# Substitutions in a minibinder against an SCP2 domain-containing protein

The target was an SCP2 domain-containing protein from the Terrabacteria group.

Target sequence: MKLGSLEYLREVARRSNSDKQYRALAKGQYETYTLVLEPQPEKGVKEPIIVGFDCQDGEYVEVWEGSRPTLFTISAPYGIWVEVLRGKLGATKAITMRMLKVQGPFLQLLKGANRVLRWVEILQSIPTEFDGDYARYDIAA

Starting binder sequence: PPPRLRRLIAAKRAVIAYLRALDERVIELMMRLERRAEETGDGDEKRALERRLRELDKIYDYIDRQLDRAERELERLEREAAQ

Predicted structure:
């Protein structure tokens, strides 16, 4: 399924909500996120992809396309997101080196590092179609 | 590009490199303190570490804002140089 599509977002929510480890790590957390996949026209990615999630007490209760006011906004060029999802770039390193730029209460995000890492593992298992030149890195079922 | 513009770009890159290095060290310290705060069984130590973490979070926020400002200015200068 296409990265950042509504179908993809619903699959992220479904897998996260049924993952016992993720649910345990996210218990007690009330967080909203906007993720911005910035365009790279030279790589065939012409448009930004902007998506959002609402997580209440370890449950993804809503997913959406587009921008809304959220507690966190995390942004990077499309290819950075691809490198994280294909396992070539660790999420901690990406944040530390500002390859992923975080807007929001950073300490709260840092305290949630284990839940973020588990969440990335869940996403890495989703069959994913990438845009433009990045289609060569599609994640197979 | 004009020599003055080249010097401005070089100076901004140096500031960004310095701020990135500082930012990374602050984040690393925050991670160490957070790990210790999770591991400690001493409530007084945990509270002290949490206070220190909140202070570091403010320092992080300041550095991050300065980096955003410097990066936007560098982008502006680089666009000007490409004309």

Structures and outcomes alike were computed rather than measured, with each effect judged by comparing predicted interfaces.

## Variant 1

Three substitutions in the binder's second helix, D to A at position 57, D to S at position 64 and E to D at position 71, gave a large predicted loss against the starting design, the first incumbent. A57 lacked the hydrogen bond that D57 had made to the backbone of target L107. S64 offered target R98 a hydrogen bond in place of a salt bridge, and the shorter D71 reached neither R98 nor K101. Binder D68 also lost R98, and a new salt bridge from D23 evidently did not compensate.

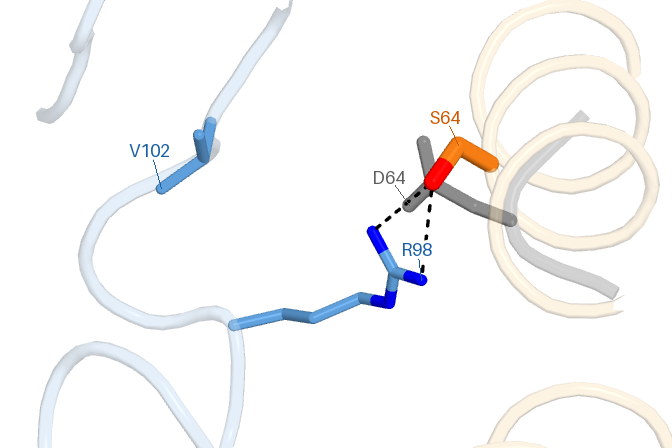
D to S at binder position 64 beside target R98 and V102, with the old side chain gray, the new one orange and target residues blue. Throughout, dashed lines are the polar contacts of just the one model drawn; the text counts only contacts that most of the models share.

## Variant 2

With I to H at position 27 and E to Q at position 34, both in the first helix, the binder ranked far worse. I27 had rested against target T96 and F106, while E34 had touched target L110 and paired with K111. The model could not place the variant reliably, so its contacts were unknown. Polar histidine may have suited the largely nonpolar site poorly.

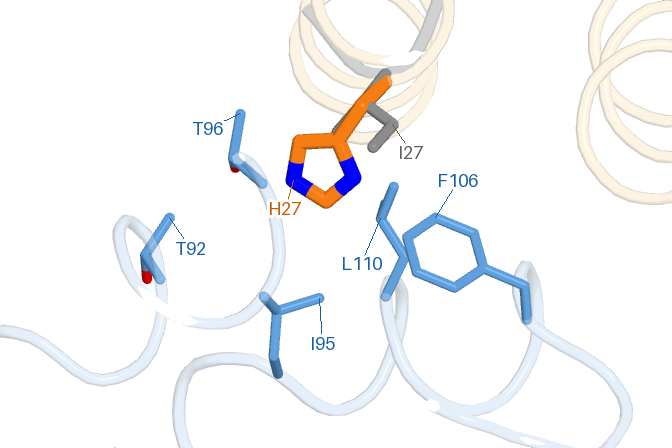
I to H at position 27, laid onto the earlier design's pose, near target I95, T96, F106 and L110.

## Variant 3

Predicted binding fell sharply after E to S at position 24, L to V at position 67 and E to Y at position 71. No dependable complex emerged. In the incumbent, E24 lay against target T96, L67 against target R98, and E71 formed salt bridges with R98 and K101. Shortening two side chains and removing the charge of the third probably left this end of the site poorly supported.

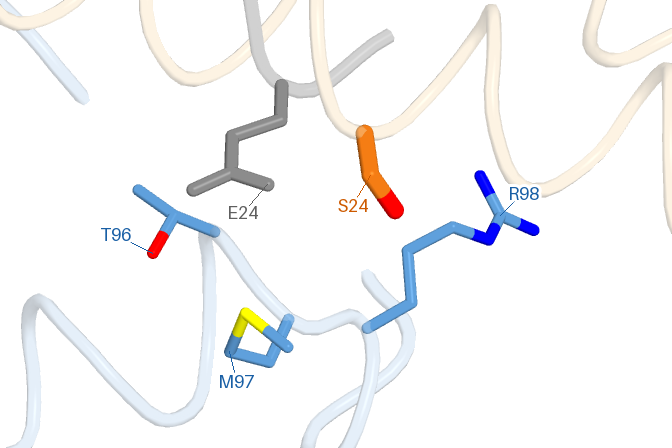
E to S at position 24, with target T96, M97 and R98.

## Variant 4

The next variant combined E to Y at position 34, D to M at position 57 and Y to S at position 60, and was much less likely to bind, by the model. Its placement was uncertain. Methionine could not reproduce the side-chain hydrogen bond from D57 to target L107, and serine was probably too small to cover target F106 as Y60 had. Tyrosine also removed the charge facing target K111.

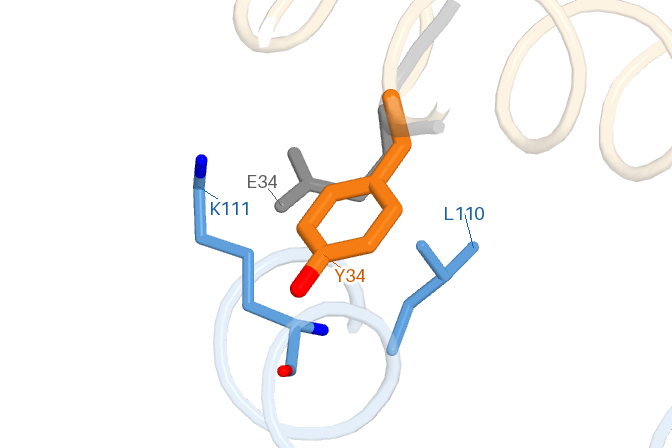
E to Y at position 34, laid onto the earlier design's pose, beside target L110 and K111.

## Variant 5

The modelled interface deteriorated greatly with M to Q at position 31 and E to L at position 50. Q31 still met target L110, but brought a polar amide to a hydrocarbon surface. L50 made no lasting contact, whereas E50 had paired with target K111. Neighbouring contacts shifted too: binder M30 traded target F106 for L110, and binder E34 slipped off L110. Disturbed nonpolar packing was one plausible cause.

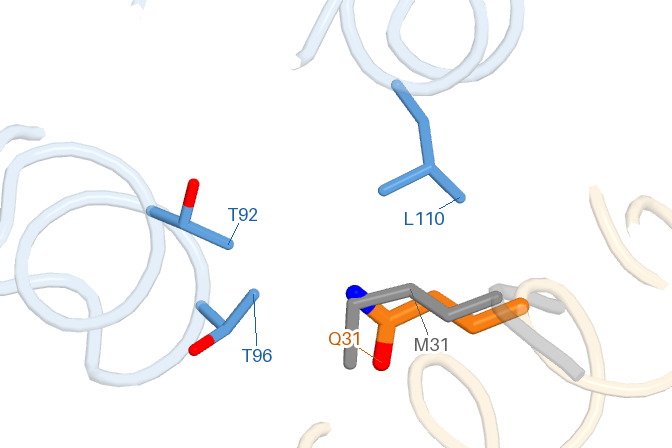
M to Q at position 31, with target T92, T96 and L110.

## Variant 6

D to N at position 23, R to H at position 54 and Y to M at position 60 together produced a large predicted loss. D23 and R54 had only grazed target R98 and L107, respectively, so the most substantial contact at stake was that of Y60 with target F106. Losing the aromatic ring might have mattered, but the model found no trustworthy arrangement in which to check.

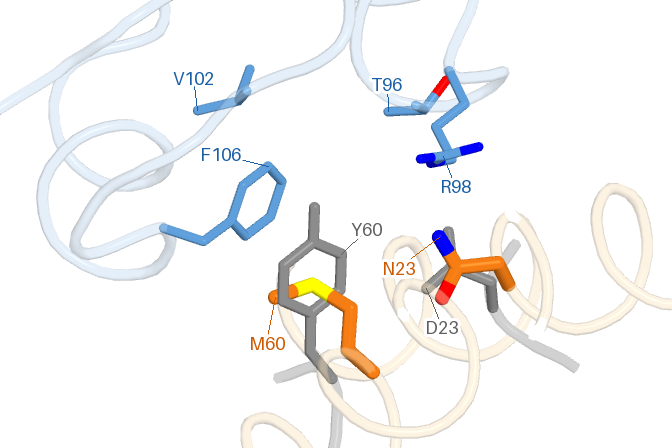
Y to M at position 60 and D to N at position 23, with target T96, R98, V102 and F106.

## Variant 7

A binder carrying I to F at position 27 and D to M at position 68 ranked far below the incumbent. Its position on the target was unresolved. Phenylalanine kept position 27 hydrophobic, but its rigid ring may have crowded target T96 and F106. Methionine meanwhile removed the carboxylate through which D68 had paired with target R98, and either change could have been responsible.

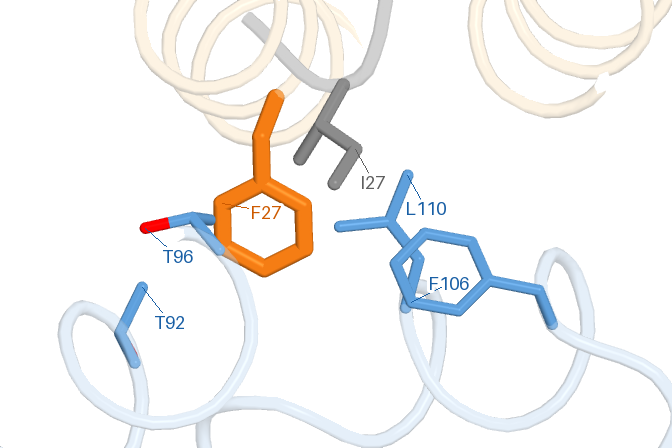
I to F at position 27, among target T92, T96, F106 and L110.

## Variant 8

Predicted binding was essentially unchanged by M to L at position 30, R to E at position 54 and Y to R at position 60. L30 kept contact with target F106 but left L107, and E54 remained peripheral. R60 lay against F106 as tyrosine had, as arginine's long chain and flat end allow. Binder E34 and E50 lost their salt bridges to target K111, and D57 its hydrogen bond to L107, suggesting that these were dispensable here. The starting design remained the incumbent.

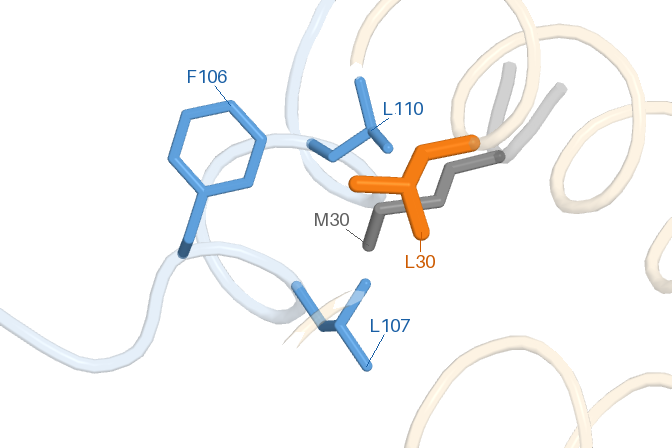
M to L at position 30, facing target F106, L107 and L110.

## Variant 9

I to M at position 27 and L to H at position 53 made binding much less likely, by the model, which settled on no reliable complex. Branched aliphatic side chains had met the target at both positions, I27 at T96 and F106, and L53 at L107. Flexible methionine and polar histidine may have filled those spaces less well.

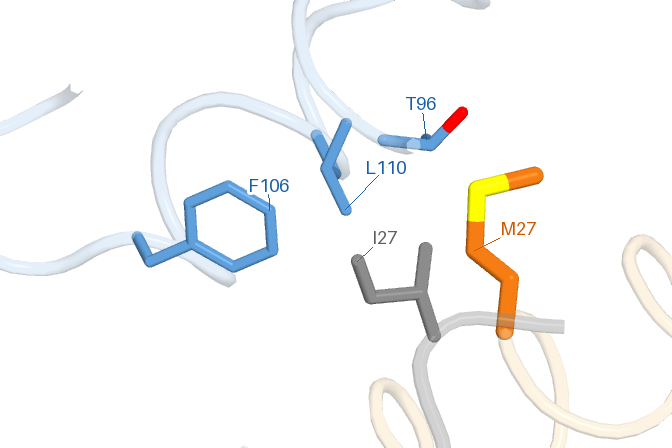
I to M at position 27, with target T96, F106 and L110.

## Variant 10

A large predicted loss followed L to A at position 53 and Y to F at position 60. F60 preserved the contact with target F106, but the small A53 scarcely reached target L107. Along the first helix, binder E24, M30 and E34 lost contact with target T96, F106 and L110, respectively. A gap beside L107 could have loosened the fit, although the missing tyrosine hydroxyl could not be excluded.

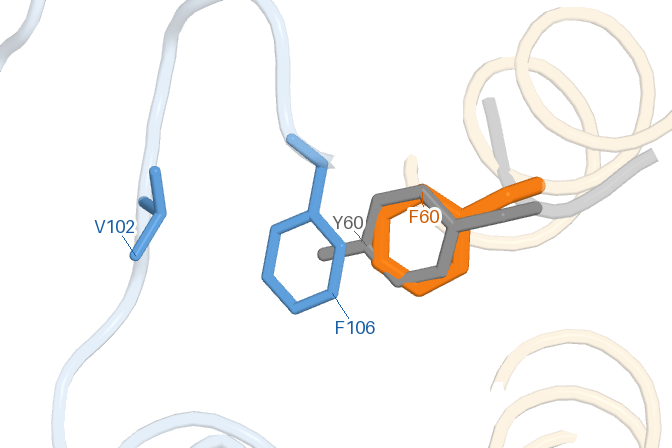
Y to F at position 60, beside target V102 and F106.

## Variant 11

The combination of E to S at position 24, M to F at position 30 and R to E at position 54 ranked far worse, with no credible docking. E54 had been tolerated in variant 8, which cast suspicion on the other two substitutions. Serine may have fallen short of target T96, while phenylalanine may have been too bulky where M30 had fitted against target F106 and L107.

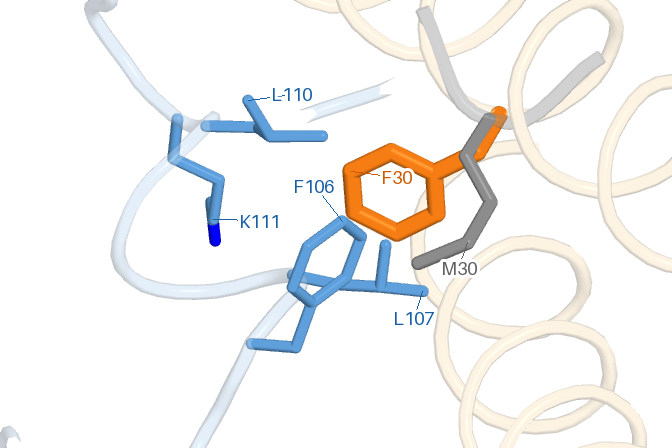
M to F at position 30, with target F106, L107, L110 and K111.

## Variant 12

With P to A at position 3 and E to L at position 34, the modelled interface improved. Position 3 lay clear of the target before and after. L34 gave up the salt bridge to target K111 but still leaned on K111 and L110, and now reached L107. Binder M30 gained contact with target L110 and M31 with T92, while E50 lost its pairing with K111. Fuller nonpolar packing seemed the likeliest explanation, though alanine might also have affected the first helix. Both substitutions were carried forward in the new incumbent.

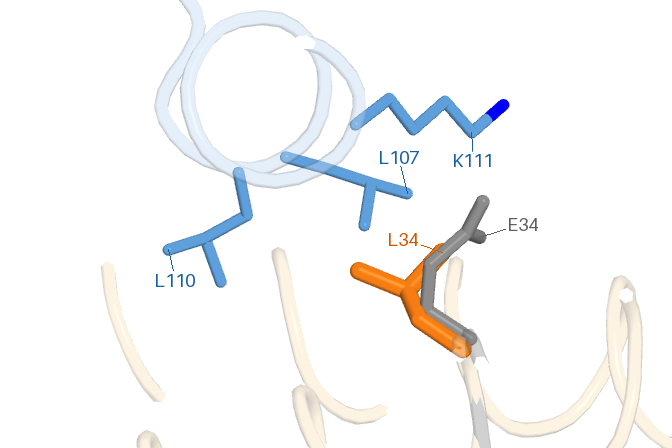
E to L at position 34, against target L107, L110 and K111.

## Variant 13

E to I at position 24, I to E at position 27 and R to Y at position 54 greatly reduced predicted binding. The model gave no convincing placement. In the incumbent, E24 and R54 only brushed the target, whereas I27 sat against target T96 and F106. The cost of burying a carboxylate beside that aromatic ring was a reasonable suspect.

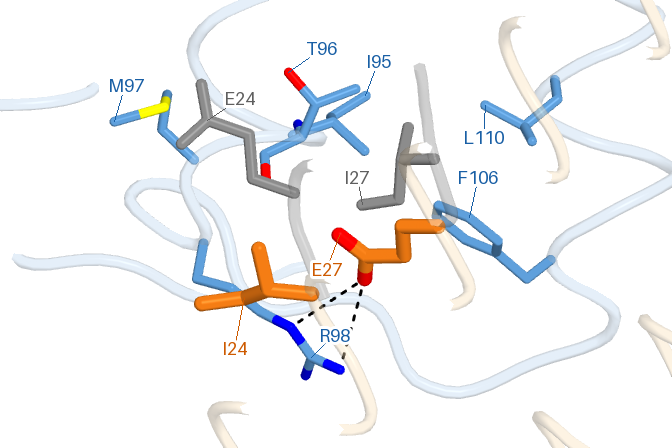
I to E at position 27 and E to I at position 24, with target I95, T96, M97, R98, F106 and L110.

## Variant 14

The binder ranked worse after D to R at position 23 and Q to A at position 83, its non-contacting last residue. D23 had hardly met target R98, but R23 lay against it, bringing like charges together. Binder L67 and D68 lost their hold on R98, and M31 left target T92. New links from binder Y60 to R98 and from E50 to target K111 apparently did not offset these losses.

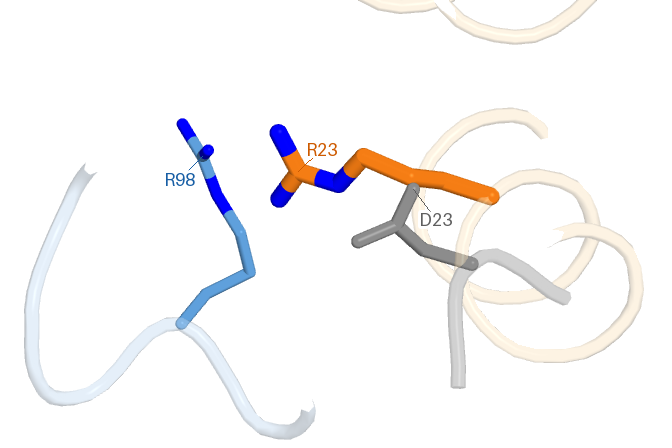
D to R at position 23, next to target R98.

## Variant 15

P to S at position 2, E to A at position 24 and E to D at position 71 brought a predicted loss. Position 2 stayed away from the target, and A24 lost the faint contact with target T96 and M97. As in variant 1, D71 failed to reach target R98 and K101, and R98 paired with binder D23 instead of D68. The recurrence suggested that glutamate's extra length helped hold R98 in place. Binder M31 also left target T92 and L110.

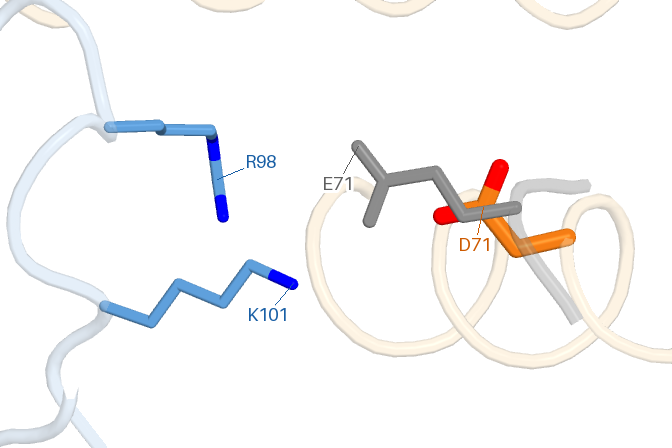
E to D at position 71, with target R98 and K101.

## Variant 16

When D to R at position 23 was paired with E to I at position 28, the modelled interface deteriorated severely. R23 again pressed against target R98, which gained a hydrogen bond from binder Y60 but lost L67 and D68. I28 lacked even the marginal contact of E28 with target T96. The contacts did not explain why this loss exceeded that of variant 14.

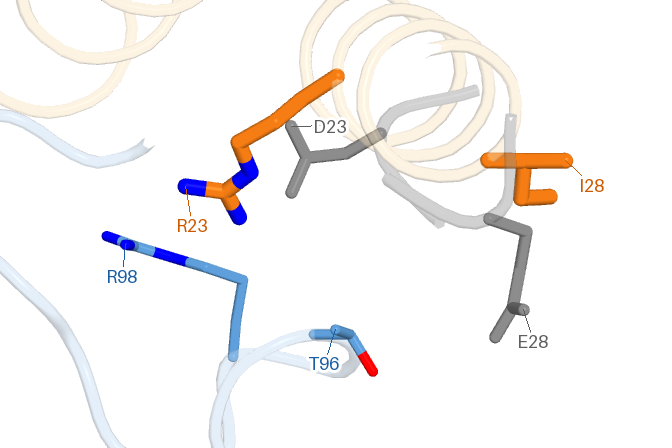
D to R at position 23 and E to I at position 28, with target T96 and R98.

## Variant 17

D to R at position 23, R to Q at position 54 and E to K at position 78 yielded a predicted gain. R23 still lay near the like charge of target R98, but now donated hydrogen bonds to the backbone of target I95 and T96. Binder L67 and D68 kept their contacts, and D64 added a backbone hydrogen bond to R98. Q54 only skimmed target L107, and K78 made no lasting contact.

Arginine thus seemed useful when its tip found backbone partners without disturbing R98. How the accompanying substitutions favored this arrangement was unclear, and all three passed into the new incumbent.

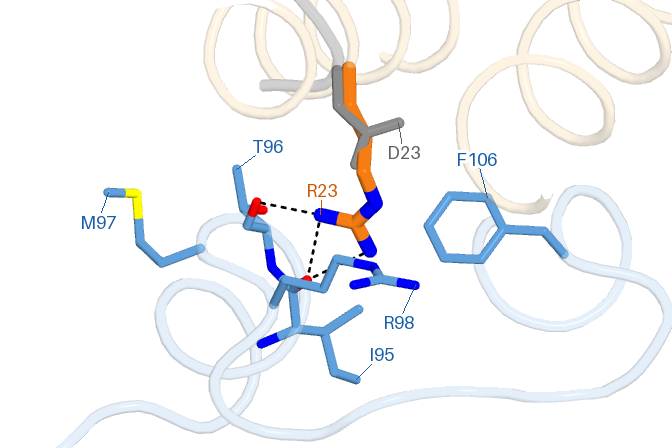
D to R at position 23, with target I95, T96, M97, R98 and F106.

## Variant 18

E to M at position 24 and M to I at position 30 left the binder less likely to bind, by the model. M24 touched target M97 as well as T96, and binder E50 regained target K111. However, I30 barely reached target L107 and L110, against which M30 had rested, and binder M31 also lost L110. The shorter, β-branched isoleucine probably covered these leucines less well.

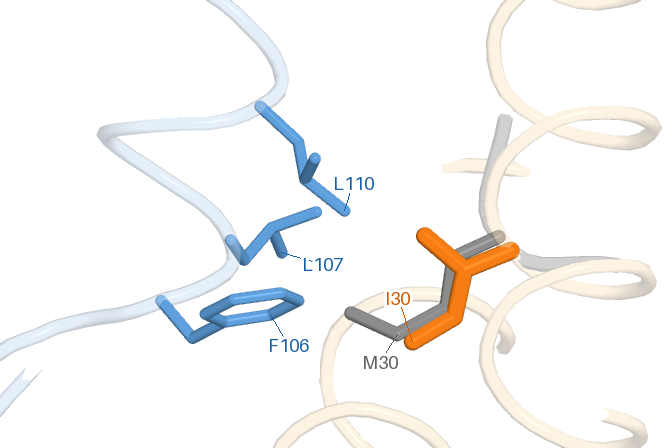
M to I at position 30, facing target F106, L107 and L110.

## The final design and what the target favored

Variant 17 was the best design overall, ranking better than the start with a confidently predicted interface. It carried A3 and L34 from variant 12, together with R23, Q54 and K78.

Final binder sequence: PPARLRRLIAAKRAVIAYLRALRERVIELMMRLLRRAEETGDGDEKRALERRLQELDKIYDYIDRQLDRAERELERLKREAAQ

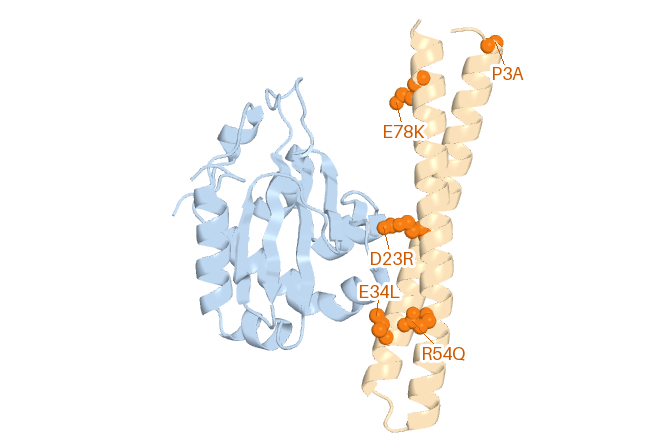
The whole final complex, with the target pale blue, the binder pale orange and side chains that differ from the start as orange spheres.

Because substitutions always came in groups, preferences at single positions remained inferences. Over target F106, L107 and L110, the predictions favored close nonpolar packing from binder I27, M30, M31, L34 and L53. Every variant that replaced I27 or L53 fared far worse. Position 30 tolerated leucine, while variants with phenylalanine or isoleucine there lost ground. Tyrosine at position 60 covered F106, with arginine a possible alternative. D57 bonded to the backbone of L107 and was best retained, although that bond was not always needed.

Around target R98 and K101, the predictions favored acidic residues at binder positions 64, 68 and 71, with the reach of glutamate at 71 and with L67 alongside R98. Binder R20 bonded to the backbone of target M97, E24 rested on T96, and R23 appeared helpful only when it engaged the backbone of I95 and T96.

The predictions argued against shortening the side chains that held R98, placing polar or bulky groups in the nonpolar centre, and giving up leucine contacts for salt bridges to target K111, which the best design did without.